Scientist: The target is the DNA mismatch repair protein MutS-like N-terminal domain-containing protein from Strongyloidea, possibly just one domain of it.

Target sequence: MESADESLLRALRTKAAGTVAIFDKGDYFACYGNDAVLLATEVFMSDVCLKTVTIKGELLQYLTMNNGQYQRTVRELLMFMRYRIELYALEREEWTLKAKVRAFFIWDAPSSRAPSV

Starting minibinder: KKKIKIAEMSDEEFQKLMDEIIDFIAMYMLKNGIDEDDLLDYLNDPKLGEKALTALIQFLEEYFDDNDLDIEDEEIEEFAQEMIEKLKEYLQ

Modelled complex:
Amino acid sequence: MESADESLLRALRTKAAGTVAIFDKGDYFACYGNDAVLLATEVFMSDVCLKTVTIKGELLQYLTMNNGQYQRTVRELLMFMRYRIELYALEREEWTLKAKVRAFFIWDAPSSRAPSV
Amino acid sequence: KKKIKIAEMSDEEFQKLMDEIIDFIAMYMLKNGIDEDDLLDYLNDPKLGEKALTALIQFLEEYFDDNDLDIEDEEIEEFAQEMIEKLKEYLQ
Repeated sequence: MESADESLLRALRTKAAGTVAIFDKGDYFACYGNDAVLLATEVFMSDVCLKTVTIKGELLQYLTMNNGQYQRTVRELLMFMRYRIELYALEREEWTLKAKVRAFFIWDAPSSRAPSV
Repeated sequence: KKKIKIAEMSDEEFQKLMDEIIDFIAMYMLKNGIDEDDLLDYLNDPKLGEKALTALIQFLEEYFDDNDLDIEDEEIEEFAQEMIEKLKEYLQ
């Protein structure tokens, strides 16, 4: 069984391109490494939210989000930037993938409404 | 409130509604731990599919109320069912 830190680092290393990993800490959400930098640059438009942590000897940038910031971030990533999100929760001292999600753009244009009859 | 039918919404209003539905589906999946690869089976499950449909109906009721649109309950329910069926078709 991997430790929480090991499972976090594995999630970051193994995720597919075009995916942002978000970690549910209960009271807040966190992102690490390149994902944190992406969010600071493209969603928050500021690097003042970036912090640094050492995990298993690796120095990572990270940021945290309250629930409102998380909801805004998810909307931006899925709807406008077309990223996939992997949401992780801590279970039995290991970060476990809870959901892997992208937006499904099922309608092309307003003229494609369902028939009224 | 303005009493209308969904078919009478402007193209801009309808496109905004569709974007909000797409966002709702994604957030519902995140909240309920549903992977993109499992969504079709979830929607086809009698109990889980009904739960999702009920959640969409409630979302639409709140959305229309927030936007001052008075749409009949039966029309909201029919529209929600249609959206679920279109999503299922898309996922096949």

All structures and binding outcomes here are predicted from modelled complexes, not measured.

I'm deciding whether to order the binder's L30→A variant. Does it bind better or worse than the starting design?

Colleague: Far worse, by prediction. L30, in the binder's first helix, rests against target V74, L87 and V101. With alanine, no reliable binding arrangement emerges, probably because a methyl group cannot fill that hydrophobic patch. The starting design remains our reference.

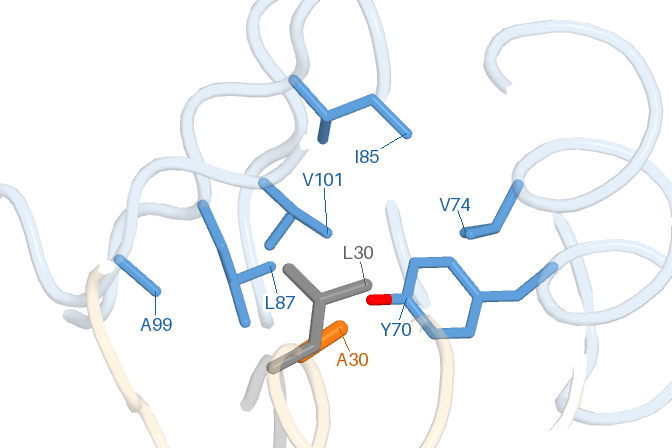
L30→A near target V74, L87 and V101, with the old side chain gray, the new one orange and target residues blue. These views use one predicted model apiece and draw its polar contacts as dashes; a bond that most other predictions lack is treated as absent in the text.

Scientist: Would the binder's L87→H tighten or loosen the grip?

Colleague: Loosen it greatly, the prediction says. This leucine in the fourth helix touches target F104 and I106, and with histidine the complex cannot be modelled with confidence. A polar ring seems ill suited to those oily side chains, so leucine stays.

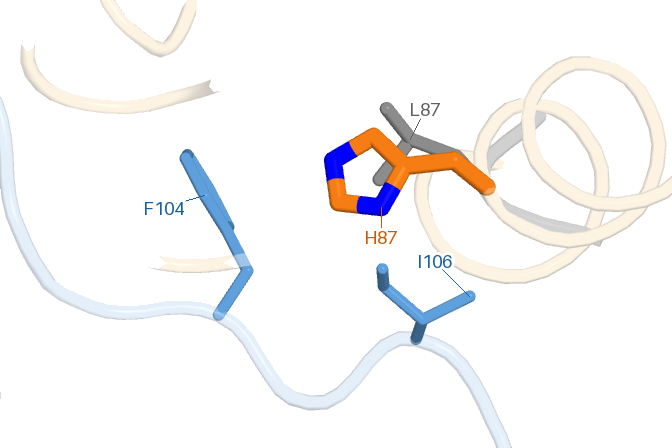
Binder L87→H beside target F104 and I106.

Scientist: Would M18→Q hurt how the binder sticks?

Colleague: No, it's predicted to help. Both residues lie against target W107 from the first helix, so the contact changes are elsewhere. Binder F14 gains target A114, K86 gains I106 and Y90 gains F105, while binder L87 loses I106. The interface may settle differently, though why is unclear. This becomes the reference.

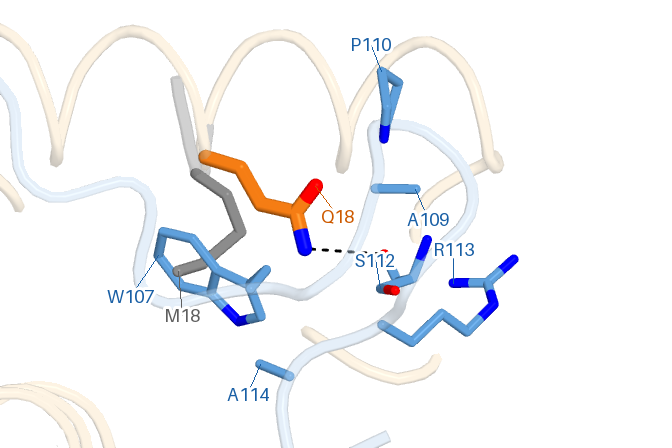
M18→Q with target W107, R113 and A114.

Scientist: If I22→T were made, would binding suffer?

Colleague: No, it's expected to hold steady. The smaller threonine in the first helix keeps target M79, A103 and F105 but no longer reaches F104 or W107. The new F14 and Y90 contacts also go, so none of these losses seems critical. The reference is unchanged.

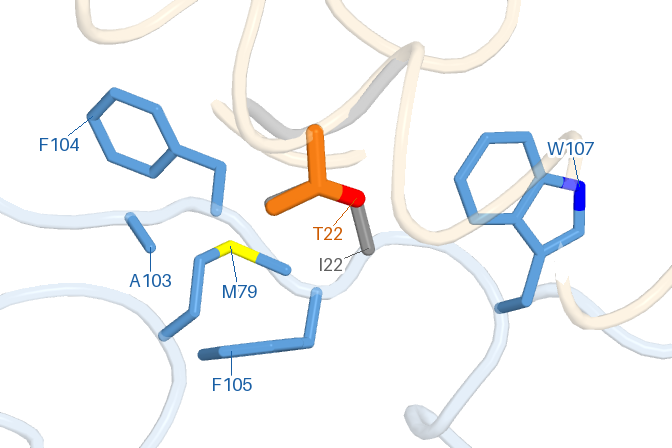
I22→T among target M79, A103, F104, F105 and W107.

Scientist: Is G33→H predicted to strengthen or weaken binding?

Colleague: Strengthen it. This glycine, in the loop after the first helix, only grazes target K98 and A99. Histidine supplies a ring that lies against K98, and that added surface plausibly outweighs binder D35 losing touch with target A99. H33 joins Q18 in the reference.

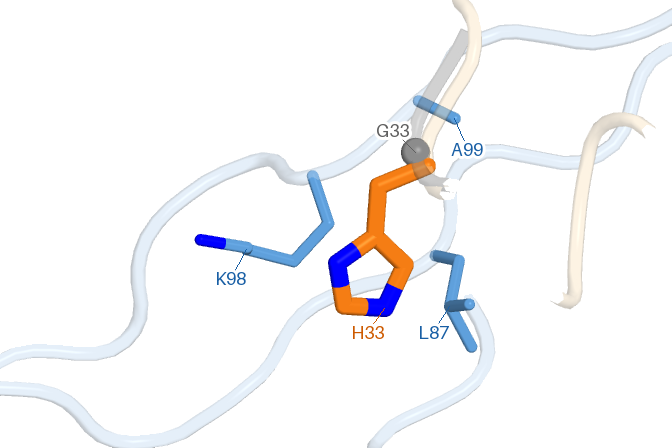
G33→H near target K98 and A99.

Scientist: True or false: the binder's L87→K strengthens binding.

Colleague: False; predicted binding gets much weaker. Lysine still touches target F104, but binder I22 loses target W107, and binder K86 loses I106 and W107. A new salt bridge from binder D37 to target K100 doesn't rescue it. Taken with histidine, this suggests the position needs a nonpolar side chain. We keep leucine.

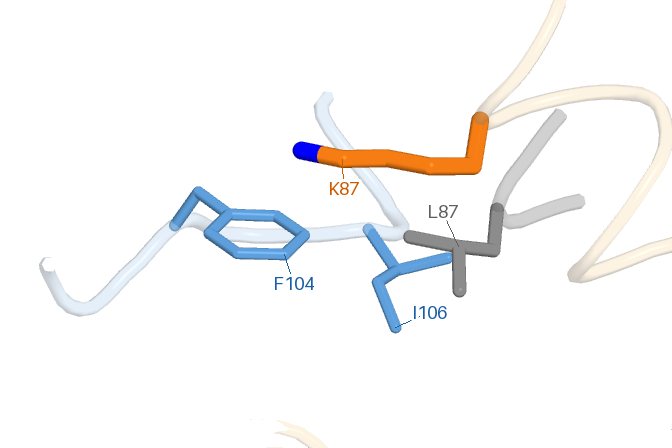
Binder L87→K next to target F104 and I106.

Scientist: Does Q15→N with E36→K bind better or worse than the reference?

Colleague: Much worse in the prediction, with no dependable placement on the target. Q15, in the first helix, has no lasting target contact. E36, in the second, forms salt bridges with target R84 and R102 and hydrogen bonds to the backbone of K100 and R102. Putting a positive charge beside those arginines is the likely cause, though the mutations aren't separated. Neither is kept.

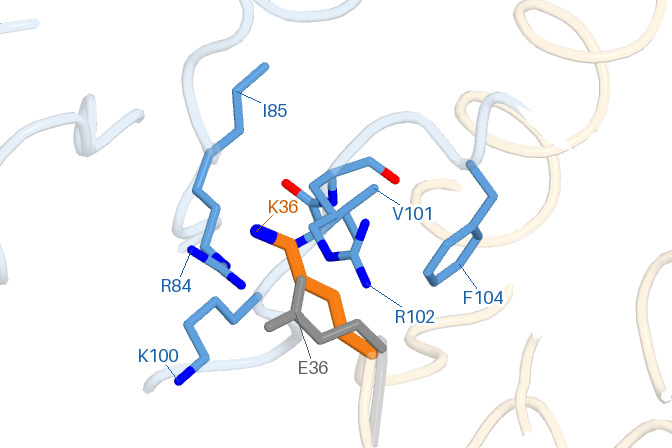
E36→K near target R84, K100 and R102, with the variant overlaid on the earlier design's pose.

Scientist: Would I22→T together with D23→F tighten or loosen the grip?

Colleague: Tighten it, as modelled. In the first helix, F23 gives up aspartate's salt bridge to target R75 but still lies against R75 and M79, and adds V74. T22 keeps M79 and F105 while losing A103 and W107, and binder E36 loses its salt bridge to target R102. Since I22→T alone was neutral on an earlier reference, the ring's hydrophobic coverage is the likelier source of the gain. Both mutations enter the reference.

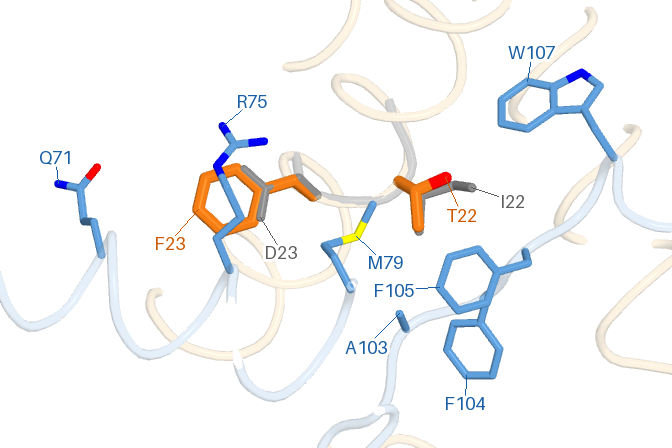
I22→T and D23→F with target R75, M79, A103 and F105.

Scientist: Would S10→T plus E82→F hurt binding?

Colleague: No, likely no real effect in the model. T10, in the loop before the first helix, gains a backbone hydrogen bond to target R113. In the fourth helix, E82 only brushes target P115 and S116, whereas phenylalanine sits against A114 and P115. This loop near the target's end may be too mobile to reward contact. Neither mutation carries forward.

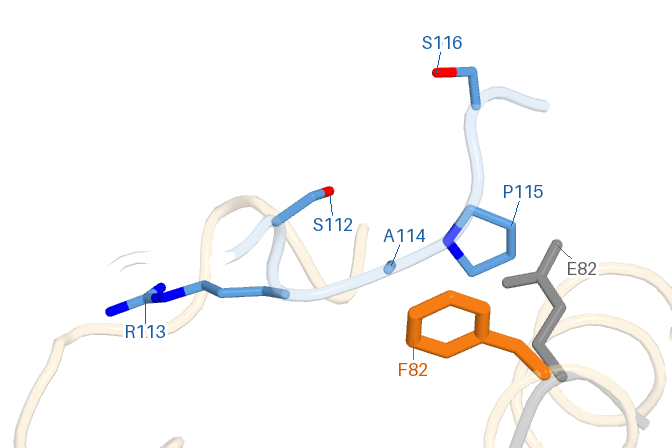
E82→F beside target A114, P115 and S116.

Scientist: If Q18→A and I34→V were made, would binding suffer?

Colleague: No, predicted binding holds steady. Even alanine at 18 touches target W107, so a long side chain seems unnecessary. At loop position 34, valine skims target A99 and V101 just as isoleucine does, and binder D35 regains A99. The reference stands.

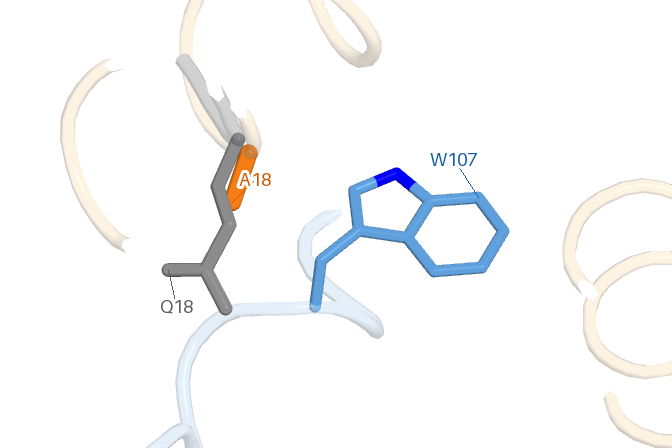
Q18→A beside target W107.

Scientist: Is S10→T alone predicted to strengthen or weaken binding?

Colleague: Neither; it stays about the same. Serine has no persistent target contact, and threonine now only grazes target R113, without the hydrogen bond seen in the paired variant. That bond looks incidental, and serine stays.

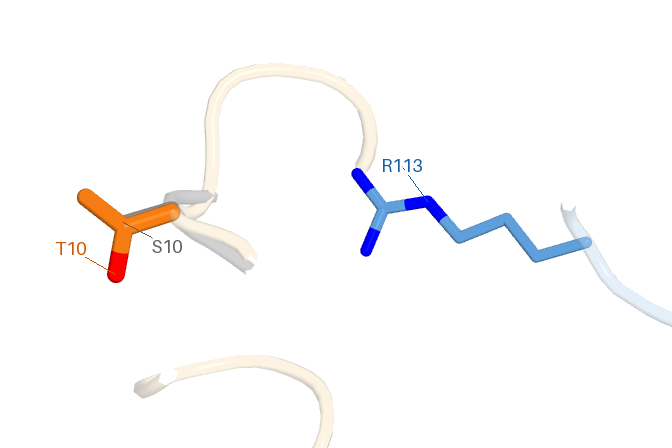
S10→T near target R113.

Scientist: True or false: E82→F alone strengthens binding.

Colleague: False; predicted binding is essentially unchanged. The ring again turns a glancing contact into closer packing, against target A114 and P115. Its neutral result with S10→T therefore doesn't seem to hide opposing effects. It isn't adopted.

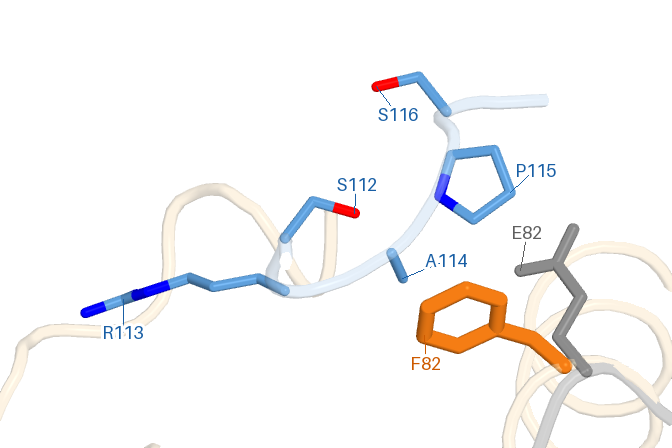
E82→F with target A114, P115 and S116.

Scientist: And if I order E82→M, is that better or worse than the reference?

Colleague: Neither, it's predicted to be about the same. Flexible methionine reaches the same target A114 and P115 as the rigid ring. Charged, aromatic and aliphatic side chains all fare alike, suggesting this site contributes little. E82 remains.

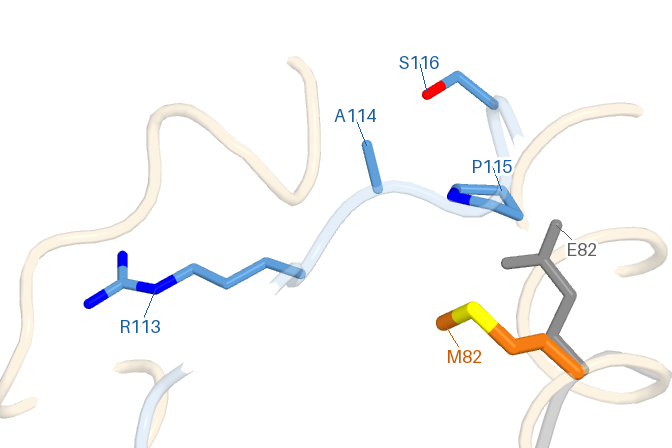
E82→M near target A114, P115 and S116.

Scientist: Would D19→E tighten or loosen the grip?

Colleague: Neither, going by the prediction. Aspartate in the first helix rests on target M79, while the longer glutamate hardly meets it. The charge is preserved and that contact appears dispensable. We stay with D19.

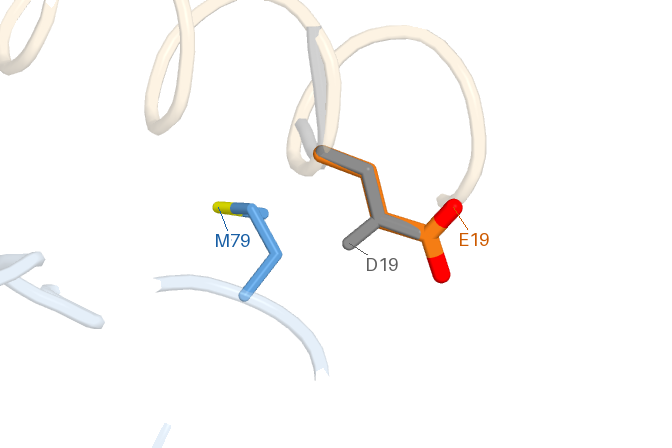
D19→E beside target M79.

Scientist: Would L91→Q hurt how it sticks?

Colleague: No real effect is expected. Glutamine keeps leucine's contact with target F104, and binder E36 recovers its salt bridge to target R102. Unlike binder position 87, this spot tolerates polarity, perhaps because it is more exposed at the end of the fourth helix. The reference keeps L91.

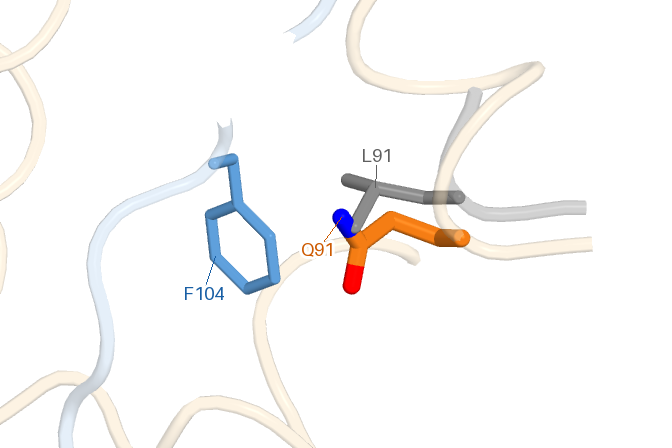
L91→Q next to target F104.

Scientist: If Q18→L were made, would binding suffer?

Colleague: No, it should hold steady, by prediction. Leucine lies against target W107 as glutamine and alanine do. Glutamine's advantage over methionine is therefore hard to attribute to polarity, and the contacts leave it unexplained. Q18 stays.

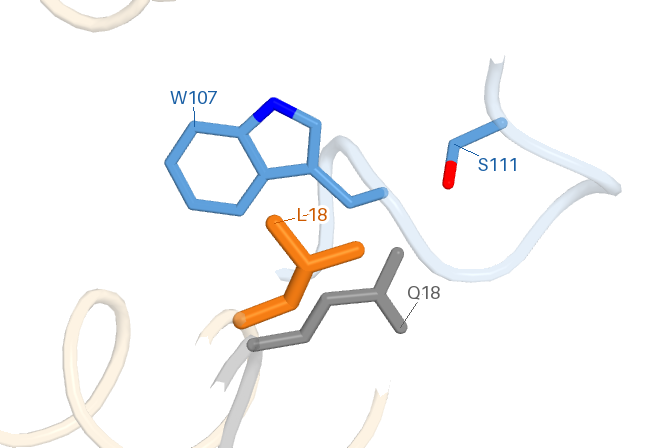
Q18→L with target W107 and S111.

Scientist: Is F14→W predicted to strengthen or weaken binding?

Colleague: Neither; it comes out about level. Phenylalanine in the first helix now only skims target R113, and the larger tryptophan reaches target W107. Binder Q18, I21, M83 and K86 already surround that ring, which may be why another neighbour adds little. F14 is retained.

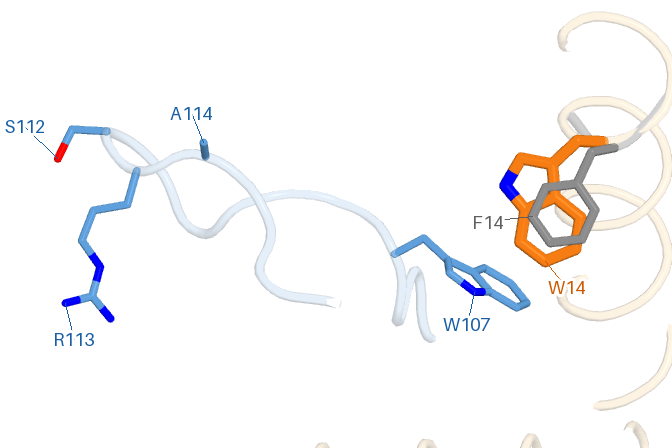
F14→W near target W107 and R113.

Scientist: True or false: F14→Y with M29→Y strengthens binding.

Colleague: False; predicted binding is far weaker. Y14 settles against target R113. Y29, late in the first helix, keeps methionine's contacts with target V101 and F104 and adds a hydrogen bond to the R102 backbone. Binder E36 loses its own bond to that backbone, though it regains the salt bridge, and binder M27 loses target Q71. Position 14 tolerates tryptophan, so I suspect Y29 disturbs the region around E36, but neither mutation is isolated. Both are left out.

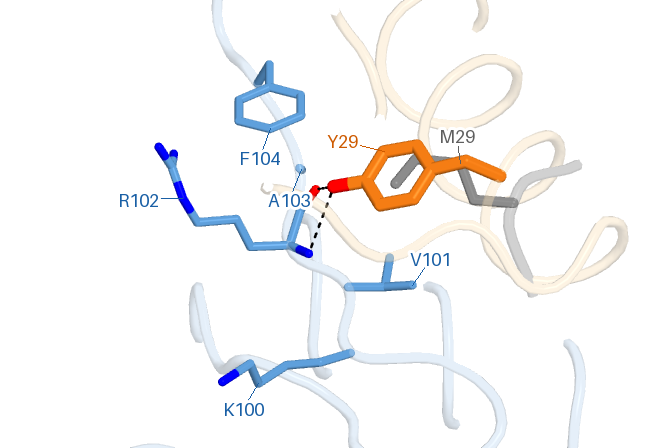
M29→Y with target V101, R102 and F104.

Scientist: Which design comes out best overall?

Colleague: The one carrying M18→Q, I22→T, D23→F and G33→H. It is predicted to bind far better than the start, with a confidently modelled interface.

Final sequence: KKKIKIAEMSDEEFQKLQDEITFFIAMYMLKNHIDEDDLLDYLNDPKLGEKALTALIQFLEEYFDDNDLDIEDEEIEEFAQEMIEKLKEYLQ

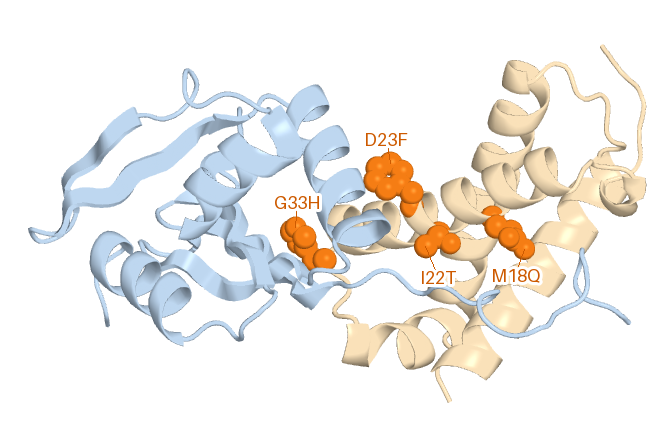
The whole final complex, with the target pale blue, the binder pale orange and the side chains that differ from the start as orange spheres.

Scientist: So what does this target want from a binder?

Colleague: The predictions favor a hydrophobic centre, with binder L30 against target V74, L87 and V101, and binder L87 against target F104. Binder M29 and Y90 also cover F104. They favor an aromatic F23, alongside T22, over target V74, R75 and M79, even at the cost of a salt bridge. Nearby, they favor histidine over glycine at binder position 33, against target K98, and an acidic E36 facing target R84 and R102.

Binder position 18, on target W107, does better with glutamine than methionine but also accepts alanine or leucine. The substitutions at 10, 19, 82 and 91 make little predicted difference, and extra contact with target R113 to P115 brings no clear gain. The predictions argue against shrinking binder L30 to alanine or making binder L87 polar or charged. Less certainly, since the evidence comes from paired mutations, they also disfavor a positive charge at 36 and tyrosine at 29.